# Designing a minibinder for a DUF6527 family protein

The target is a DUF6527 family protein from Actinomycetes.

Target sequence: MKEFEKIEIVERFPQGDNFKHGVLYYNKVIRMLKYFCPCGKCEQKEALAIADTFDRAQRLWSLEINEGKATVQASVGSGNQCKSHYFIQDNVIL

Starting binder sequence: DVKKIIELIDDMIEAINIMAQRFGKKSRRQLEKLIKDLIKELKKAGGDPEKLREIYEKYHKLFFKLLREFRKDFKGFDDEEEQ

Co-folded model of the target and the binder:
């Protein structure tokens, strides 16, 4: 997968089969981002706690949405079987 | 409403459990204890919306505080200032 199809801002994560691949879900109430891992090899979900701003002292990710596209600071790494490590910039997986 | 607050707590717990996979053993145990304590308080709340809201706010704050404190044990985050 080269990019996420879209980001959806929600107050409740979609449940079961309503949770779609290729979609970033941002729960704005709890400030957590959740999505299927973009590696193409695993069925695992990822979750990130989002800070108000990116700050090394906070050790959390930041999320910016520009023209409906999400940018996450900093990189995301999976400690799981796929061991994916990537950036998300304007929905593009780098 | 009680249903909305429970859904928020469920979303938070699920996301915390996914994030716990990124931490080392010590930090993961702290998160798991935090979740266990949260569940105990939920059971005692008996569906009272004011108590449920207080529990959500307390644990949301505690969880984010712990995530900030887990510097050395945090996988999947580039430490651009570790030098």
């Amino acid at each position: 997968m080269k990019e996420f199809e879209k980001i959806e801002i929600v107050e409740r994560f979609p449940q079961g089969d309503n949770f779609k691949h290729g979609v970033l879900y941002y729960n704005k109430v709890i400030r957590m981002l959740k999505y299927f891992c973009p590696c193409g090899k695993c069925e695992q979900k990822e979750a990130l706690a989002i800070a108000d701003t990116f700050d090394r002292a906070q050790r959390l990710w930041s999320l910016e949405i520009n023209e409906g596209k999400a940018t996450v600071q900093a990189s995301v790494g999976s400690g799981n079987q796929c061991k994916s490590h990537y950036f998300i910039q304007d929905n593009v997986i780098l | 409403d009680v249903k909305k607050i429970i859904e928020l707590i469920d979303d938070m717990i699920e996301a915390i459990n996914i994030m716990a996979q990124r931490f080392g053993k010590k930090s993961r145990r702290q998160l798991e204890k935090l979740i266990k304590d949260l569940i105990k308080e939920l059971k005692k709340a008996g569906g009272d919306p004011e108590k449920l809201r207080e529990i959500y706010e307390k644990y949301h704050k505690l969880f984010f505080k712990l995530l900030r404190e887990f510097r050395k044990d945090f996988k999947g985050f580039d430490d651009e200032e570790e030098q």

All structures and outcomes here are predictions from a structural model, and none has been checked by experiment.

## Round 1

Problem: The starting binder is the current lead. Is predicted binding better after the mutations K4N in its first helix and D78Q and E81K in its tail loop?

Solution: Not better; about the same. Binder position 4 has no lasting target contact with either side chain, and positions 78 and 81 only graze the target before and after. Their place at the fringe may explain the tolerance. The mutations are not kept.

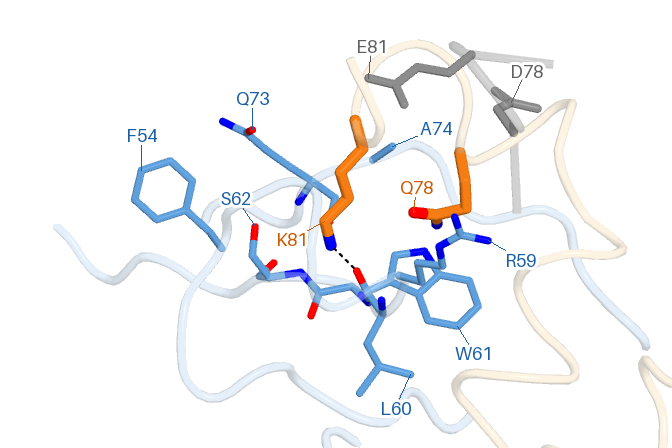
E81K and D78Q near target R59, W61 and A74, with the old binder laid onto the new pose, old side chains in gray, new ones in orange and target residues in blue. Only one of the repeated predictions is pictured each time, with dashes for its possible hydrogen bonds; some don't hold up in repeat predictions, and the text doesn't count them.

## Round 2

Problem: Does M19Y, in the binder's first helix, strengthen, weaken or preserve binding, at a best estimate?

Solution: It weakens it greatly, by this estimate. Binder M19 rests against target M32, A47, L48 and A49. Tyrosine keeps these neighbors, reaches target W61 and hydrogen-bonds to the backbone of target R59, but binder R22 loses its hydrogen bond to the target's A47 backbone. The rigid ring probably suits this site less well than flexible methionine. M19 stays.

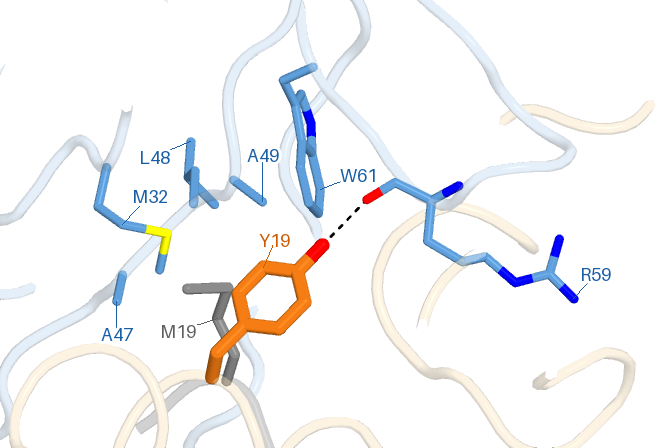
M19Y among target M32, A47, L48, A49, R59 and W61.

## Round 3

Problem: What is the expected effect of M19Y and Q21R in the first helix, together with Y56F in the third?

Solution: They are expected to diminish binding. Binder Y19 again reaches target R59 and W61. Where Q21 only brushed target N80, arginine hydrogen-bonds to it and to the target's K45 backbone. Binder F56 gives up a hydrogen bond to the target's V29 backbone and lies against V29 and I30. The drop is smaller than with M19Y alone, so one or both partners may compensate. The current lead stands.

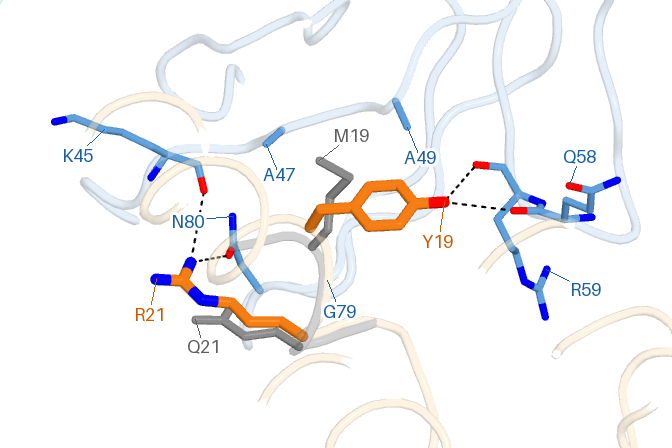
M19Y and Q21R with target K45, A47, A49, R59, G79 and N80.

## Round 4

Problem: Is E7K, in the first helix, predicted to weaken or strengthen binding?

Solution: It weakens predicted binding sharply. Binder E7 lies against target R12 and hydrogen-bonds to it through its own backbone. Lysine still touches R12, but loses that bond and sets a positive charge beside the arginine. Repulsion is the likely cause, and E7 is retained.

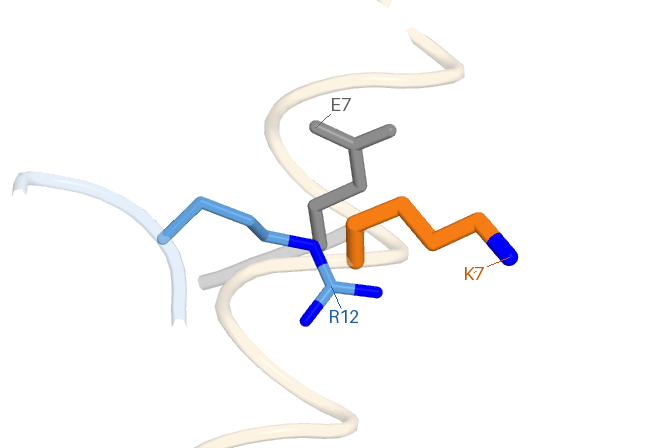
E7K beside target R12.

## Round 5

Problem: Is predicted binding better after E14V in the first helix, L67V in the third and F77Y in the tail?

Solution: No, it is far worse, and the model cannot place the binder reliably. In the current lead, E14 forms a salt bridge with target K34, L67 touches target L60, and F77 nestles among target F54, R59, L60, W61 and A74. The mutations remove a charge, shorten a hydrophobic side chain and add a hydroxyl at a largely nonpolar site. Any of these could be responsible, and all are discarded.

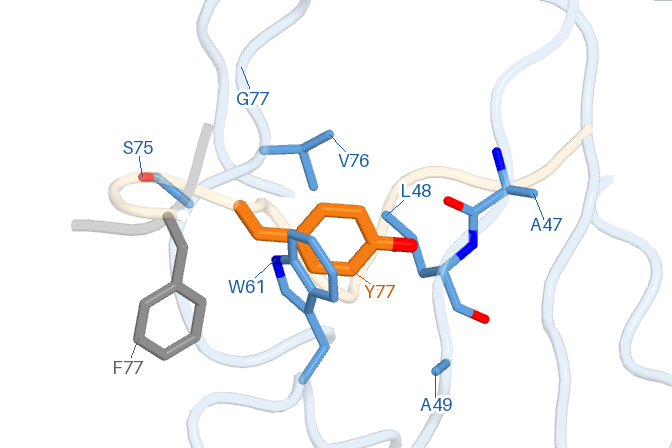
F77Y laid onto the earlier design's pose, near target A47, L48, A49, W61 and V76.

## Round 6

Problem: What is the best estimate for F74W, in the tail: stronger, weaker or preserved binding?

Solution: Roughly preserved, by this estimate. Binder F74 leans on target W61, whereas tryptophan finds no stable partner. Binder F77 also slips away from target R59 and W61. These losses cost little, which suggests that this part of the tail is loosely held. The current lead is unchanged.

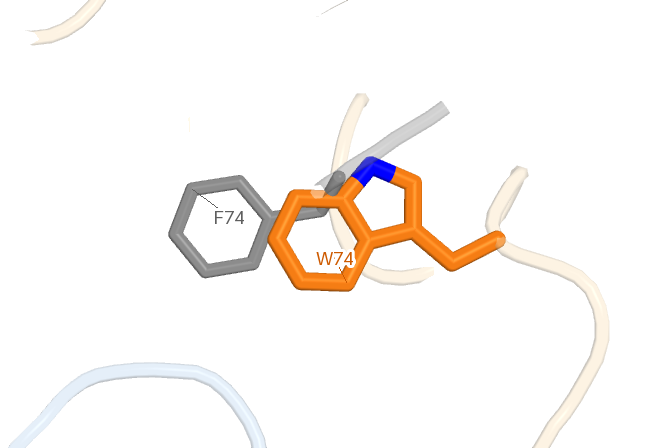
F74W, with the old binder laid onto the new pose and no target residue close enough to be drawn.

## Round 7

Problem: What effect on binding is expected from Y56F alone, in the third helix?

Solution: It is expected to enhance binding. Binder Y56 touches target I30 and hydrogen-bonds to the backbone of target V29. Phenylalanine cannot make that bond, but packs against both residues, and binder M12 now reaches I30 too. This hydrophobic patch seems to prefer a plain ring, perhaps because a hydroxyl is costly to strip of water. The Y56F design becomes the current lead.

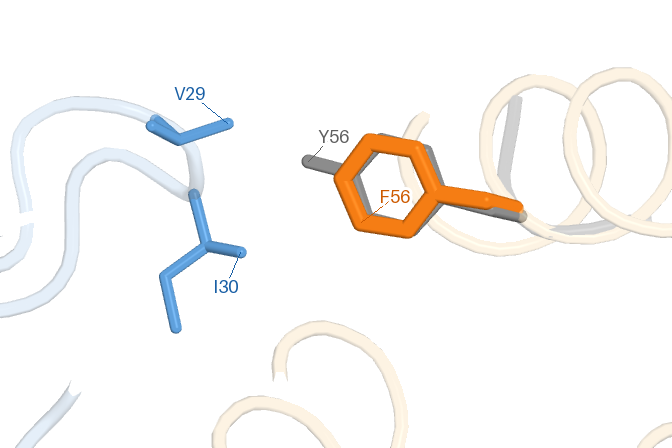
Y56F against target V29 and I30.

## Round 8

Problem: Do M12F and M19Y in the first helix, with E82F in the tail, weaken or strengthen predicted binding?

Solution: They weaken it, in the model. Binder M12 touches target I30 and M32, while F12 keeps only I30. Binder Y19 again bonds to the target's R59 backbone, and F82 meets target H85 where glutamate had no regular partner. Binder I16 and F64 lose target M32, although F63 gains it. Round 2 makes M19Y the main suspect, but it is not isolated here. Nothing is carried forward.

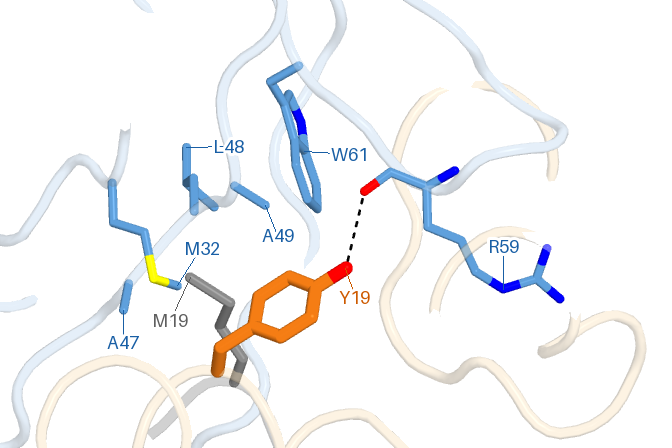
M19Y with target M32, A47, L48, A49, R59 and W61.

## Round 9

Problem: With F56 now in place, is predicted binding better after M19Y alone?

Solution: No, it is much worse. Tyrosine again keeps methionine's neighbors and adds target W61 and the hydrogen bond to the R59 backbone. Binder M12, I16 and F64 all lose touch with target M32, and only F63 gains it. The ring appears to disturb the surrounding packing by more than its new contacts repay. The current lead keeps M19.

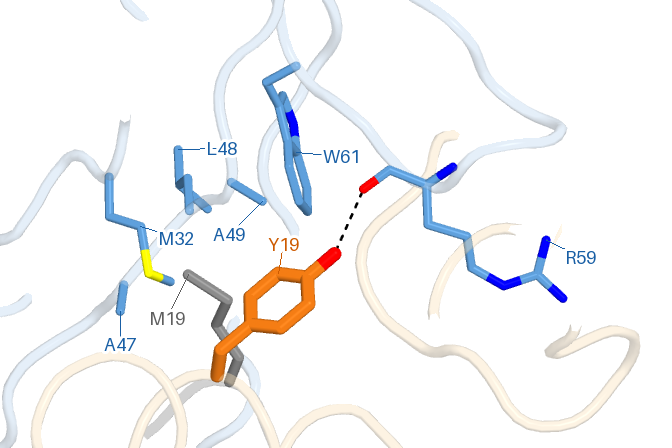
M19Y in the F56 design, among target M32, A47, L48, A49, R59 and W61.

## Round 10

Problem: By the model's estimate, do L8E in the first helix and F74V and D78S in the tail strengthen, weaken or preserve binding?

Solution: They more or less preserve it, by this estimate. Glutamate at binder position 8 touches target V29 just as leucine does. V74 meets target R59, where the current lead's F74 has no settled contact, and position 78 stays free. Binder K4 gains a salt bridge with target E11, while M12 loses target M32. The changes may be minor or may cancel out, and they are not adopted.

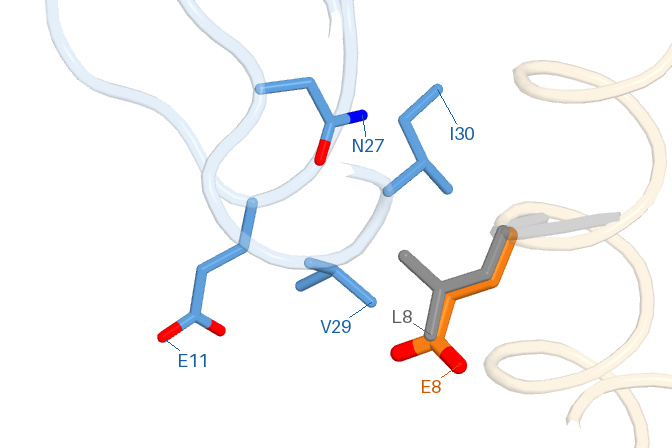
L8E near target E11, N27, V29 and I30.

## Round 11

Problem: What is the expected effect of I18E and M19V in the first helix, with F74Y in the tail?

Solution: They are expected to diminish binding. Binder I18 covers target K45, E46 and A47; glutamate keeps only A47 of these and adds a salt bridge with target K34. V19 reaches only target A47, giving up M32, L48 and A49. Binder Y74 settles against target R59 and W61. Lost hydrophobic packing plausibly outweighs the gains, though no single mutation can be blamed. The current lead remains.

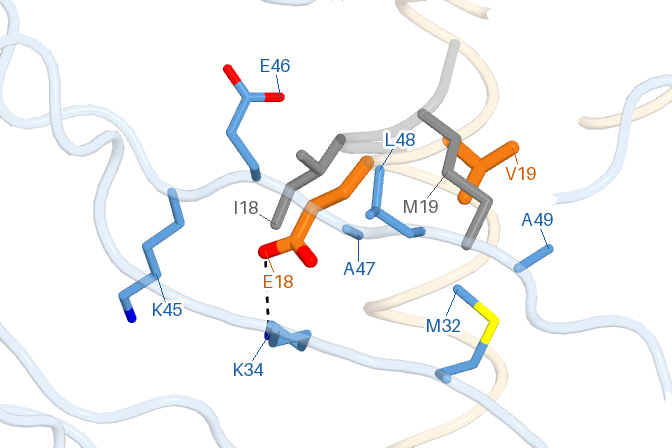
I18E and M19V facing target M32, K34 and K45 through A49.

## Round 12

Problem: Are R22L in the first helix and F74L and F77G in the tail predicted to weaken or strengthen binding?

Solution: They are predicted to weaken it. Binder R22 forms a salt bridge with target E46 and hydrogen-bonds to the backbone of target A47 and G77. Leucine can do neither, and simply rests on target W61 and S78. Binder positions 74 and 77 have no persistent contact before or after, so losing the arginine is the likeliest explanation. The mutations are dropped.

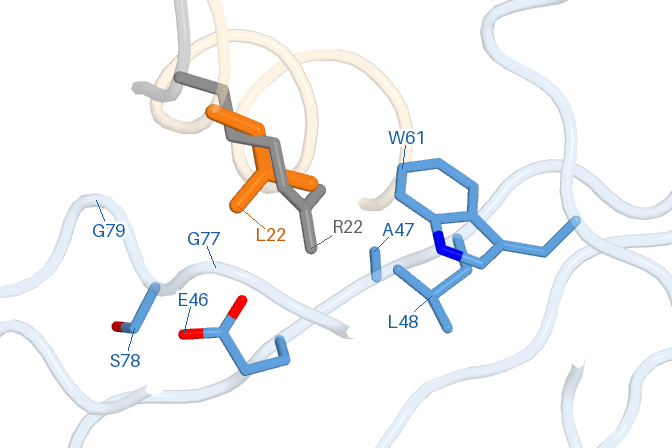
R22L near target E46, A47, W61, G77 and S78.

## Round 13

Problem: Is predicted binding better after E14W in the first helix, F64D in the third and F77I in the tail?

Solution: No, it is far worse, with no trustworthy bound arrangement. E14W removes the charge that pairs with target K34. F64D puts an acid where a ring packs against target R31, M32, A49 and L60, which could be costly on so nonpolar a surface. Binder F77 has no firm contact to lose in the current lead. The effects cannot be separated, and none of the mutations is kept.

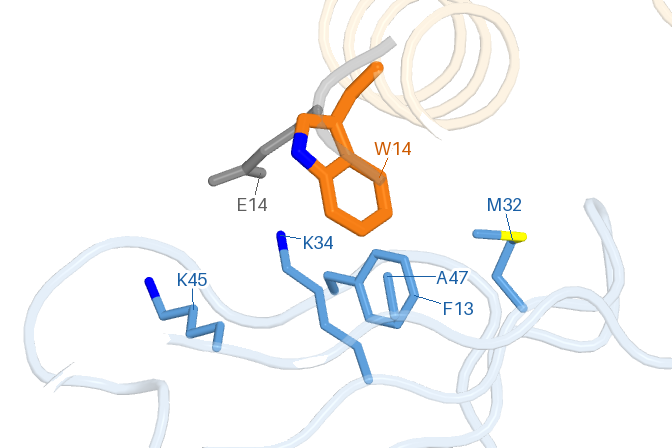
E14W near target F13, M32, K34, K45 and A47.

## Round 14

Problem: At a best estimate, do M12F in the first helix and F74L and E80D in the tail strengthen, weaken or preserve binding?

Solution: They strengthen it, by this estimate. Binder F12 keeps target I30 and lets go of M32, while binder F63 gains target M32 and A49. Unlike the unattached F74, L74 packs against target W61 and hydrogen-bonds to target R59 through its own backbone. Position 80 stays out of contact. Better seating of the tail and third helix may explain the gain, but credit belongs to the set, since M12F and F74L each also appear in a losing round. This design becomes the current lead.

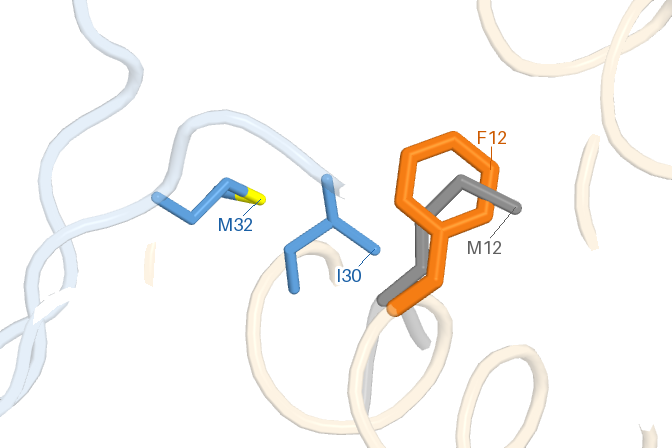
M12F beside target I30 and M32.

## Round 15

Problem: What effect is expected from R22N in the first helix, F64A in the third and F77L in the tail?

Solution: They are expected to diminish binding greatly. Binder N22 hydrogen-bonds to target E46, but loses arginine's salt bridge there and its packing on target W61. A64 no longer reaches target R31, A49 or L60. In the current lead, F77 is again surrounded by target F54, R56, R59, L60, W61 and A74, and leucine leaves them all. Each smaller side chain may contribute to the loss. The current lead holds.

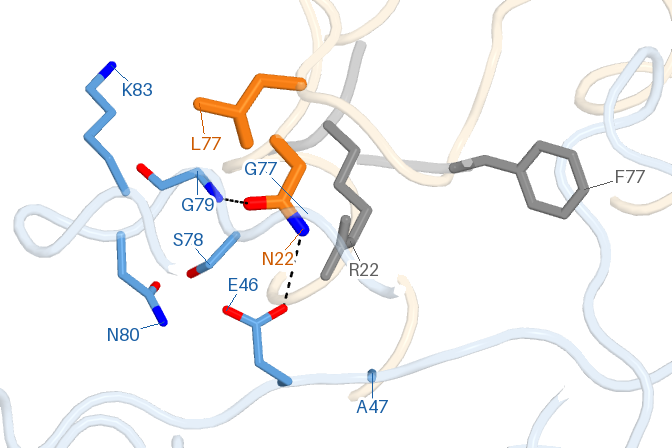
R22N and F77L near target E46, A47 and G77 through N80.

## Round 16

Problem: Does E7D, in the first helix, weaken or strengthen predicted binding?

Solution: Neither; the prediction is about steady. Like glutamate in the current lead, aspartate keeps the salt bridge, backbone hydrogen bond and packing with target R12. Set beside E7K, this suggests that charge matters more here than length. E7 stays.

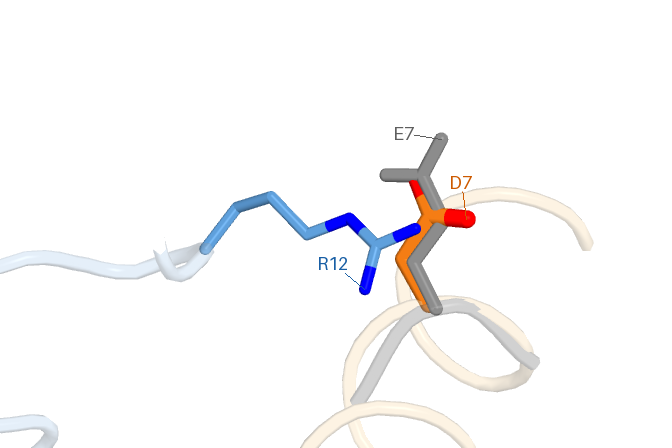
E7D beside target R12.

## The best design

The best design comes from round 14 and carries Y56F, M12F, F74L and E80D. It is predicted to bind far better than the starting binder, with a confidently modelled interface.

Final binder sequence: DVKKIIELIDDFIEAINIMAQRFGKKSRRQLEKLIKDLIKELKKAGGDPEKLREIFEKYHKLFFKLLREFRKDLKGFDDDEEQ

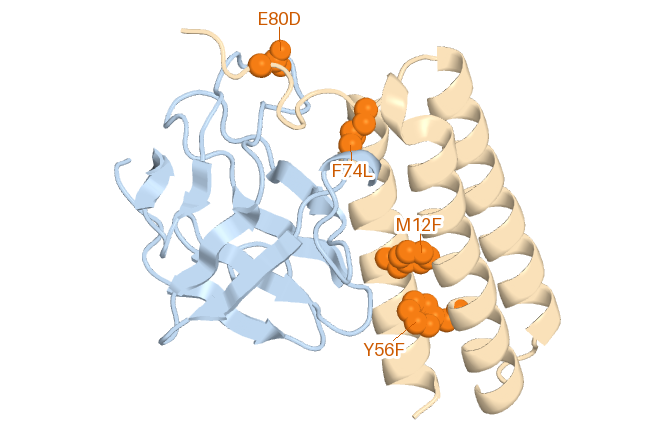
The whole final complex, with the target in pale blue, the binder in pale orange and the side chains that differ from the start as orange spheres.

## What this target wants from a binder

The predictions favor a hydrophobic center. Binder F56, with L8 and F12, covers the target's V29 and I30 patch, and phenylalanine does better than tyrosine at position 56. Binder I18, M19, F63, F64 and L67 cover the surface around target M32, A47, L48, A49 and L60. Methionine is the favored residue among those tried at position 19.

Around that center, the predictions favor complementary charges: an acid at binder position 7 and D11 for target R12, E14 for target K34, and R22 for target E46. In the tail, L74 and F77 pack near target W61 in the best design, though the tail's contacts vary between models.

The clearest things to avoid are tyrosine at binder position 19 and lysine at position 7, each predicted to be very harmful on its own. Replacing binder E14, I18, R22, F64, L67 or F77 also looks risky, but that evidence comes only from combined mutations.